The target is the putative pre-16S rRNA nuclease.

Target sequence: MIPTTLAIDFGTVRIGLAVSRATLADPLEIIPNDETVFTRIKKILSEENIEQIVVGLSEQEMAEKSRGFAAELAKHTDLPIFFTDETLSSKTVHEKLQTAKKSKRSGHIDHFAAAEFLQQWIDNQEAGV

Starting antibody Fv, numbered sequentially along each chain: VH: EVQLVQSGAEVKKPGESLKISCKGSGYKVTYYYLGWVRQMPGKGLEWMGLIRPRDSNTEYSPSFQGQVTISADKSITTAYLQWSSLKASDTAMYYCARVKIHTVNGTISWGQGTLVTVSS VL: DIVMTQTPLSSPVTLGQPASISCRSSQSLYKESYGDQLSWLQQRPGQPPRLLIYEASTRASGVPDRFSGSGAGTDFTLKISRVEAEDVGVYYCMQILQLPLTFGGGTKVEIK

Predicted structure:
Amino acid sequence: MIPTTLAIDFGTVRIGLAVSRATLADPLEIIPNDETVFTRIKKILSEENIEQIVVGLSEQEMAEKSRGFAAELAKHTDLPIFFTDETLSSKTVHEKLQTAKKSKRSGHIDHFAAAEFLQQWIDNQEAGV
Amino acid sequence: EVQLVQSGAEVKKPGESLKISCKGSGYKVTYYYLGWVRQMPGKGLEWMGLIRPRDSNTEYSPSFQGQVTISADKSITTAYLQWSSLKASDTAMYYCARVKIHTVNGTISWGQGTLVTVSS
Amino acid sequence: DIVMTQTPLSSPVTLGQPASISCRSSQSLYKESYGDQLSWLQQRPGQPPRLLIYEASTRASGVPDRFSGSGAGTDFTLKISRVEAEDVGVYYCMQILQLPLTFGGGTKVEIK
Repeated sequence: MIPTTLAIDFGTVRIGLAVSRATLADPLEIIPNDETVFTRIKKILSEENIEQIVVGLSEQEMAEKSRGFAAELAKHTDLPIFFTDETLSSKTVHEKLQTAKKSKRSGHIDHFAAAEFLQQWIDNQEAGV
Repeated sequence: EVQLVQSGAEVKKPGESLKISCKGSGYKVTYYYLGWVRQMPGKGLEWMGLIRPRDSNTEYSPSFQGQVTISADKSITTAYLQWSSLKASDTAMYYCARVKIHTVNGTISWGQGTLVTVSS
Repeated sequence: DIVMTQTPLSSPVTLGQPASISCRSSQSLYKESYGDQLSWLQQRPGQPPRLLIYEASTRASGVPDRFSGSGAGTDFTLKISRVEAEDVGVYYCMQILQLPLTFGGGTKVEIK
């Protein structure tokens, strides 16, 4: 059984969140990326009974920032934190993620983008068994 | 504040069975491996094996495969190391460890140790 | 299995002087996005092991800055910039890249 997972779509201004229970990923919310971000995430980890975290890695400079964010998050929680590379997904998943990212500046869809890569990550965890 | 508390020291004779325990607290059980490490008197650390309590997935180092049994009770966050028939060469300090692997900031936490003495 | 080789076996040092411990792995410990999966442990006499360094170079909480780790891939070094009496003990490298987890043979640091 796959642990309840929080997915994080990191952005410099906003962070998109999604949660999976069992085999299905659903968008959760969008939170601001300011000095309260780790407090907000810790509250969500508790309230949603999160068991593990996955952080999406985009391309180039943003991937480096996402790694830095994950390293800092690891100081605030003992939960395991994994990465999923948004650029290494299948052609279909990659196209969905690119479409979601292009709409990201409106803020509506950050949590849907998180749900999309979370769903793919979950499906990959099941495939090898 | 992760804590790993091991059962007390044991003095046994060859041929006896033994089960020692390691109870974890201060963390969520389902995401870590619990492992056992042997340290023979005056010697280095030897990794014995791991268990993931969530699904009881167990991996043994080759030299310990078939020599001991590692198990866990996920409802009380306890791992066990068990011998069916002790030998004098099993005399050692045994540490349990919680290991975060394949994750950001992979770390290890240690129990206090359980001294097992096997002598005639 | 990944073989971990430590040198030297024993490192007697004068109080206040540096010590350097080498660890070599039989294969790269680098894991994409997660870094080098190499840890350094300290075991003081009569005590359980204690984590000093993880991911090759990151100090664990509460570890003095006189301890530093460096290296990548297959070659790693632990340095103690100024050895203090409390640093006496055995130091181990350990890989957490793949199962079974494996240790180096240990390096005894002692005051001469």

All structures and outcomes here come from comparing computed models of the complex, and none has been measured.

## Trial 1: Heavy-chain positions 32 and 102

Heavy-chain Tyr32→Trp and His102→Gly, made together, are predicted to strengthen binding over the starting design. Tyr32, in CDR-H1, has no consistent contact with the target, whereas the larger tryptophan rests against target Pro80 and hydrogen bonds to the backbone of target Asp78. An indole suits such a spot, offering both a broad nonpolar face and an NH donor.

In CDR-H3, position 102 only grazes target Phe82 as either histidine or glycine, and neighbouring heavy-chain Thr103 loses its contact with target Pro80. The tryptophan makes the more visible change, but neither edit is tested alone, so the gain belongs to the pair. This variant becomes the reference, the running best on which the next edit is made.

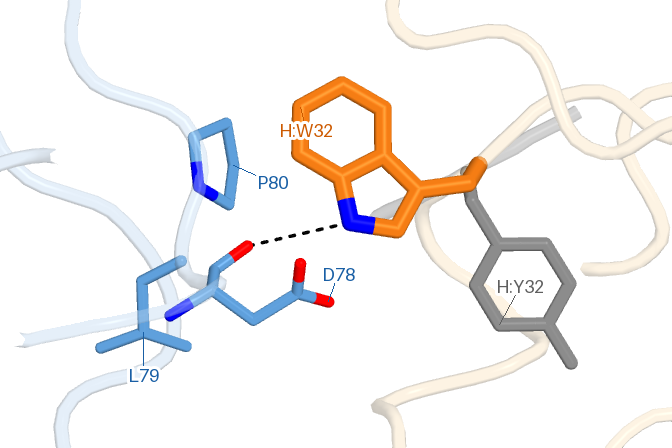
Heavy-chain Tyr32→Trp, with the old side chain in gray, the new one in orange, and target Asp78, Leu79 and Pro80 in blue. These views use one predicted model apiece and draw its polar contacts as dashes; some don't hold up in repeat predictions, and the text doesn't count them.

## Trial 2: Light-chain position 33

With light-chain Ser33→Gly, in CDR-L1, the modelled interaction gets weaker. The serine lies against target Phe83. Glycine gives up that contact and instead forms a hydrogen bond from its backbone to target Arg67. The new bond apparently does not repay the loss of the side chain, and glycine may also loosen the loop. The reference keeps its serine.

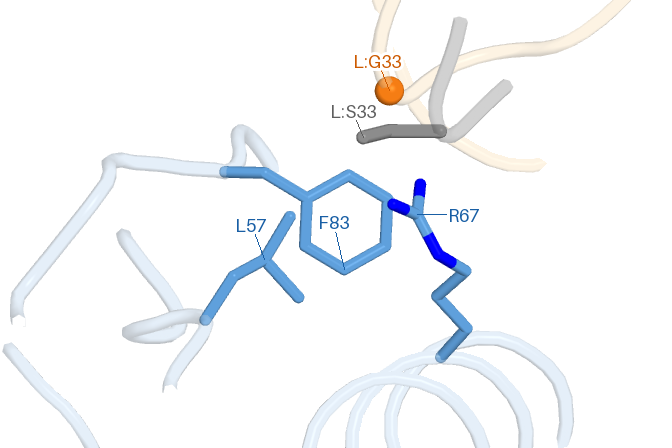
Light-chain Ser33→Gly beside target Leu57, Arg67 and Phe83.

## Trial 3: Heavy-chain positions 31 and 54

Pairing heavy-chain Tyr31→Asn with Arg54→Ile is predicted to be very harmful. In the reference, Tyr31 of CDR-H1 leans on target Pro3 and Glu51 and hydrogen bonds to the glutamate, while Arg54 of CDR-H2 also touches Pro3. The variant cannot be placed reliably on the target, so its contacts are unknown.

Asparagine lacks the reach and surface of an aromatic ring, and isoleucine removes a positive charge near an acidic target residue. Either loss could matter, and this trial cannot separate them. Both edits are dropped.

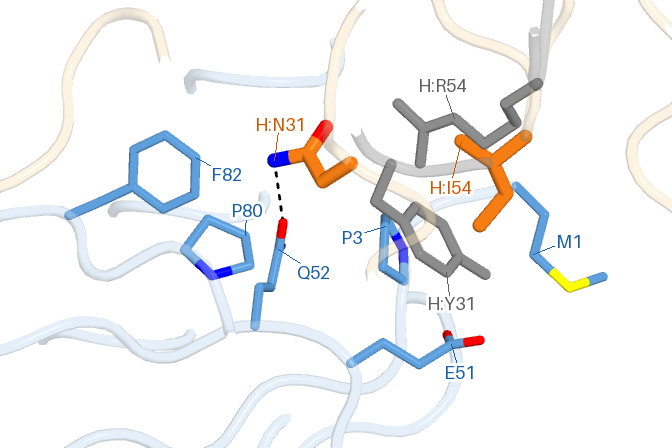
Heavy-chain Tyr31→Asn and Arg54→Ile, with target residues including Pro3, Glu51 and Pro80.

## Trial 4: Light-chain position 33

Light-chain Ser33→Asp is predicted to be harmless, though it brings no clear gain. The serine's contact with target Phe83 gives way to contact with target Leu57 and a salt bridge to target Arg67. Elsewhere, heavy-chain Tyr31 settles against target Pro80.

A new salt bridge need not improve an interface, because charged groups must shed some water to pair up. That cost, along with the lost Phe83 contact, may cancel the benefit here. The reference is unchanged.

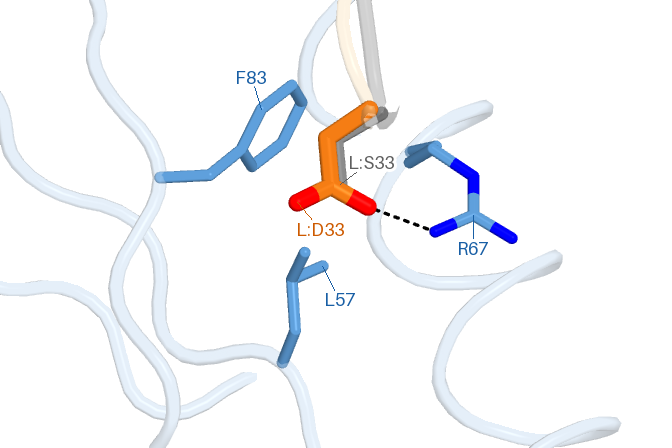
Light-chain Ser33→Asp with target Leu57, Arg67 and Phe83.

## Trial 5: Heavy-chain position 105

The CDR-H3 edit, heavy-chain Asn105→Gly, is predicted to stabilize the complex. The asparagine meets a target helix, hydrogen bonding to the backbone of Ala71 and resting on Ala74, while glycine only brushes Ala74.

Since contacts are lost, they do not explain the improvement. Perhaps asparagine is a tight fit against the helix, or glycine lets the loop adopt a less strained shape. Gly105 joins the reference.

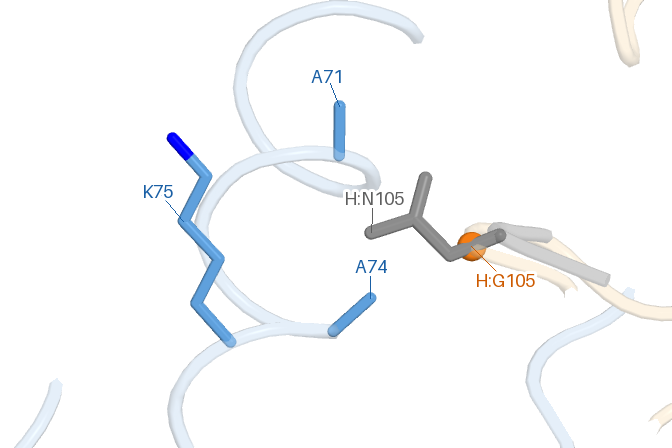
Heavy-chain Asn105→Gly next to target Ala71, Ala74 and Lys75.

## Trial 6: Heavy-chain position 102 and light-chain position 58

When heavy-chain Gly102→Tyr is combined with light-chain Thr58→Asp, the modelled interaction gets much weaker. Gly102 makes only glancing contact with target Phe82, and Thr58, in CDR-L2, has no lasting partner on the target. No trustworthy arrangement of the complex emerges for the variant.

A bulky ring might disturb CDR-H3, or an added negative charge might be unwelcome at a site that includes acidic residues. The contacts establish neither explanation, and neither edit is kept.

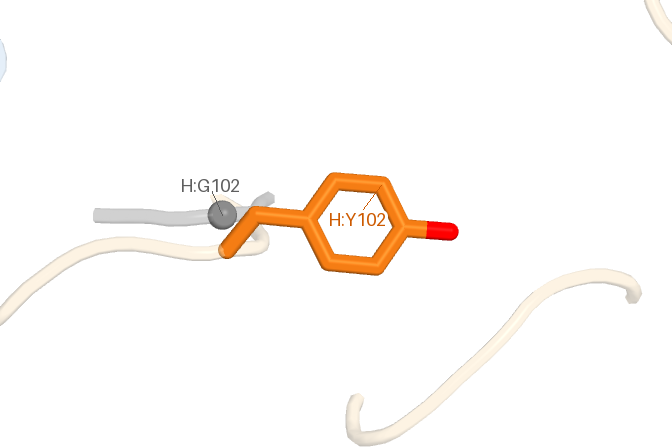
Heavy-chain Gly102→Tyr, with no target residue near enough to be drawn.

## Trial 7: Light-chain position 34

Light-chain Tyr34→Phe is predicted to weaken binding sharply. This CDR-L1 tyrosine nestles against target Phe82 and Phe83 and hydrogen bonds to the backbone of Phe83. With phenylalanine, the antibody's position on the target is too uncertain for contacts to be read.

The edit removes only a hydroxyl, which suggests that its hydrogen bond anchors the ring to the target strand. Tyr34 stays.

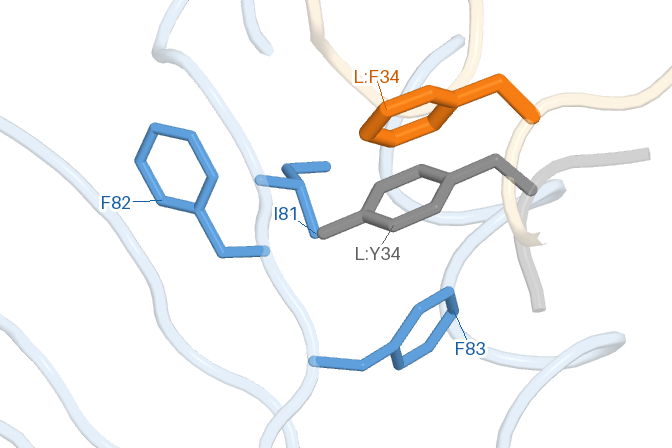
Light-chain Tyr34→Phe alongside target Ile81, Phe82 and Phe83.

## Trial 8: Heavy-chain position 29

Heavy-chain Val29→Ser, in CDR-H1, is predicted to be helpful. Neither residue keeps a regular contact with the target, so the contacts offer no explanation. The effect may be indirect, with a smaller, polar side chain changing how the loop presents heavy-chain Tyr31 and Trp32. Ser29 is carried forward in the new reference.

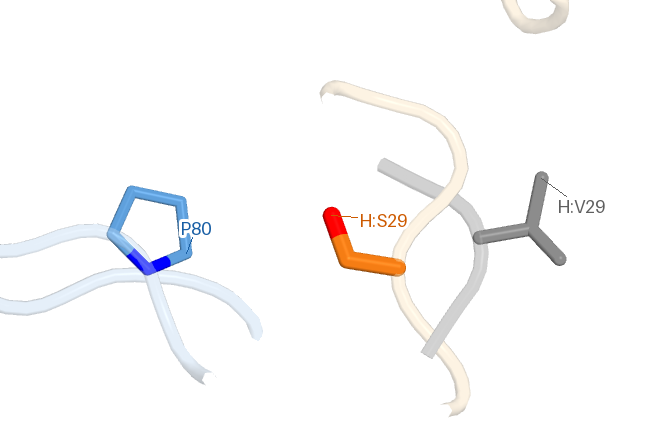
Heavy-chain Val29→Ser, shown with target Pro80.

## Trial 9: Heavy-chain position 100

Heavy-chain Lys100→Leu is predicted to destabilize the complex severely. The CDR-H3 lysine forms a salt bridge with Asp78 in a target loop. Leucine cannot pair with that charge and sits against target Pro80 instead.

The changes spread along the heavy chain: Thr103 gains contact with target Phe82, but Tyr31 comes away from target Pro80, and Trp32 loses its hydrogen bonds to the backbone and side chain of target Asp78. Lysine therefore seems both to match the charge and to help organize its neighbours. The reference retains it.

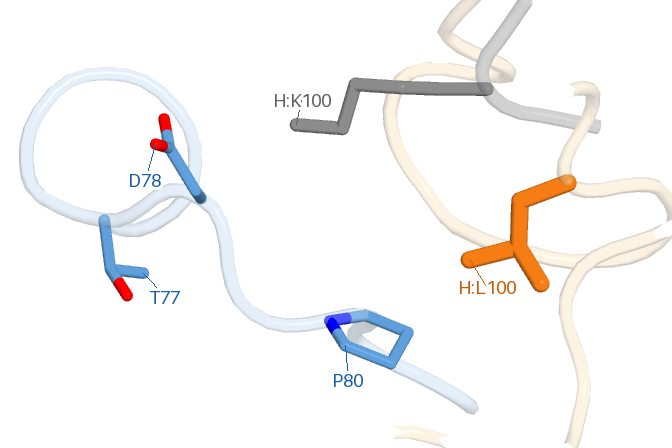
Heavy-chain Lys100→Leu near target Thr77, Asp78 and Pro80.

## Trial 10: Light-chain position 33

Light-chain Ser33→Gly, now made on a reference that includes heavy-chain Gly105 and Ser29, is again predicted to be harmful. Here light-chain Ser33 hydrogen bonds to target Arg67 as well as touching target Phe83, and glycine scarcely reaches either. The same result in two backgrounds supports the idea that a side chain is useful at this position. The edit is set aside.

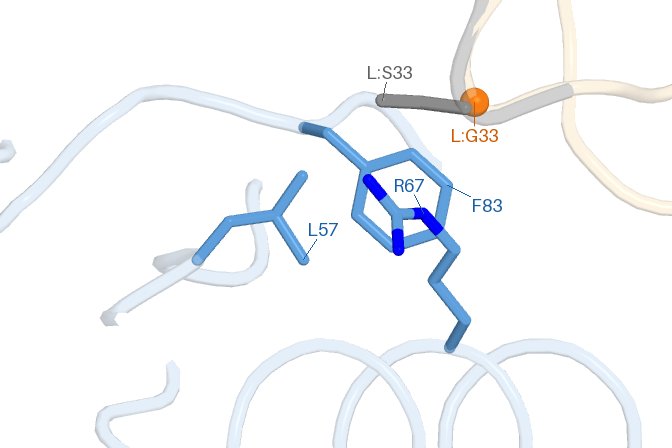
Light-chain Ser33→Gly among target Leu57, Arg67 and Phe83.

## Trial 11: Heavy-chain position 98

After heavy-chain Arg98→Phe, in CDR-H3, the modelled interaction gets weaker. The arginine forms a salt bridge with target Asp78, whereas phenylalanine finds no stable contact. Heavy-chain Lys100 also loses its salt bridge to Asp78, and heavy-chain Trp32 its hydrogen bond to that side chain.

Heavy-chain Lys28 and Ser29 gain backbone hydrogen bonds to the aspartate, with Ser29 also resting against it. This may partly compensate, and could be why the penalty is smaller than in trial 9. Arg98 remains in the reference.

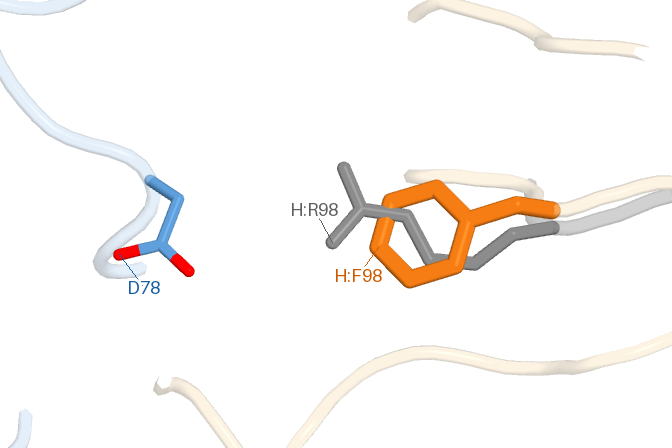
Heavy-chain Arg98→Phe with target Asp78.

## Trial 12: Light-chain position 34

Light-chain Tyr34→Trp is predicted to be very harmful. Tryptophan only skims target Phe82 and Phe83, where tyrosine fits closely, and the hydrogen bond to the Phe83 backbone disappears. Adjacent light-chain Ser33 also loses its hydrogen bond to target Arg67.

Taken with trial 7, this suggests that an aromatic ring is not enough, and that the site favors tyrosine's particular shape and hydroxyl placement. The reference stands.

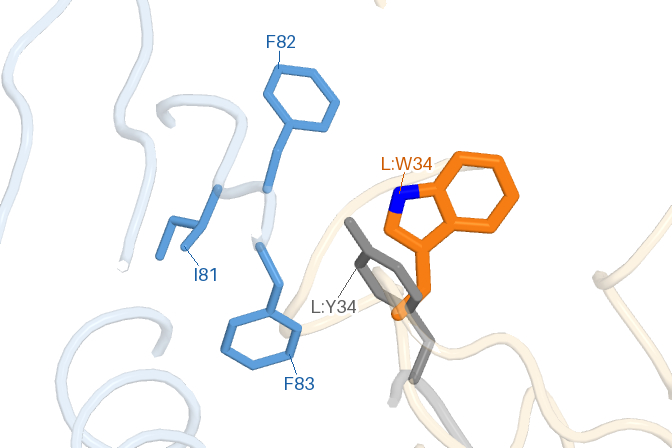
Light-chain Tyr34→Trp beside target Ile81, Phe82 and Phe83.

## Trial 13: Light-chain position 54

A framework edit, light-chain Tyr54→Arg, is predicted to weaken binding. The tyrosine makes faint contact with target Lys75, and arginine makes no persistent contact at all. Heavy-chain Trp32 also loses its hydrogen bond to the side chain of target Asp78.

A positive charge near Lys75 may be unfavorable, or the tyrosine may support nearby binding loops. The edit is not carried forward.

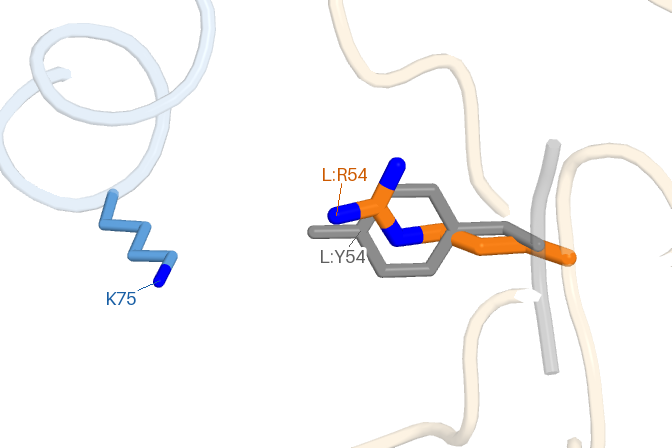
Light-chain Tyr54→Arg near target Lys75.

## Trial 14: Light-chain position 33

With light-chain Ser33→Asn, the modelled interaction stays about the same. Like serine, asparagine hydrogen bonds to target Arg67 and touches target Phe83, and it also lies against Leu57 and Arg67 of the target. The added contact brings no clear benefit, so serine is retained. Serine, aspartate and asparagine all appear to serve here, whereas glycine falls short.

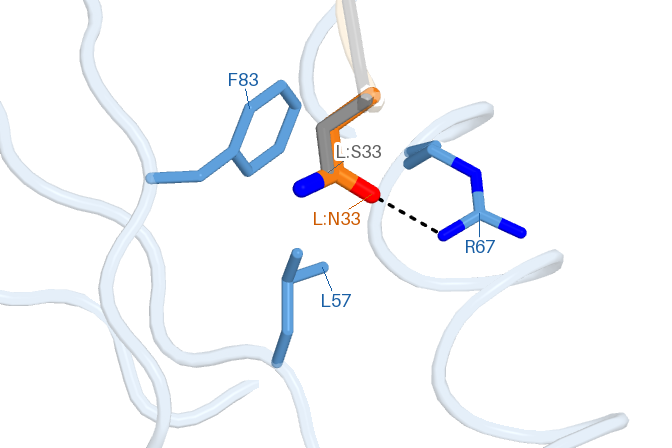
Light-chain Ser33→Asn with target Leu57, Arg67 and Phe83.

## The resulting design

The best design overall is the reference from trial 8, carrying heavy-chain Val29→Ser, Tyr32→Trp, His102→Gly and Asn105→Gly with an unchanged light chain. Its modelled interaction is much stronger than that of the starting design, and its interface is predicted with moderate confidence.

Final sequence: VH: EVQLVQSGAEVKKPGESLKISCKGSGYKSTYWYLGWVRQMPGKGLEWMGLIRPRDSNTEYSPSFQGQVTISADKSITTAYLQWSSLKASDTAMYYCARVKIGTVGGTISWGQGTLVTVSS VL: DIVMTQTPLSSPVTLGQPASISCRSSQSLYKESYGDQLSWLQQRPGQPPRLLIYEASTRASGVPDRFSGSGAGTDFTLKISRVEAEDVGVYYCMQILQLPLTFGGGTKVEIK

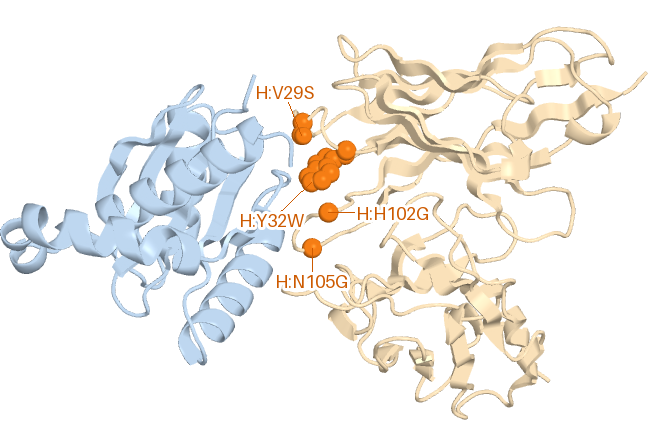
The whole final complex, with the target in pale blue, the antibody in pale orange and the side chains that differ from the start as orange spheres.

## What this target wants from a binder

Around target Asp78, the predictions favor positive charges and hydrogen bond donors: heavy-chain Arg98 and Lys100 supply salt bridges, and heavy-chain Trp32 bonds to the aspartate while covering target Pro80. Nearby in the final model, the ring of heavy-chain Tyr31 meets target Pro3 and Pro80, and heavy-chain Arg54 pairs with target Glu51, although these two antibody positions are tested only together.

Along the target strand from Ile81 to Phe83, the models favor nonpolar contact combined with hydrogen bonds to the backbone. Heavy-chain Thr103 and Val104, which no trial edits, both bond to Ile81, and the valine fits against target Ala70, Ile81 and Phe83. Light-chain position 34 does best as tyrosine, with a small polar side chain at position 33 facing target Arg67. Small residues are also favored at heavy-chain positions 29 and 105, for reasons the contacts leave open, while the evidence for glycine at heavy-chain 102 comes only from paired edits.

The predictions argue against hydrophobic replacements for heavy-chain Arg98 or Lys100, and against giving up heavy-chain Tyr31 and Arg54 together. On the light chain, they disfavor glycine at position 33, phenylalanine or tryptophan at 34, and arginine at 54.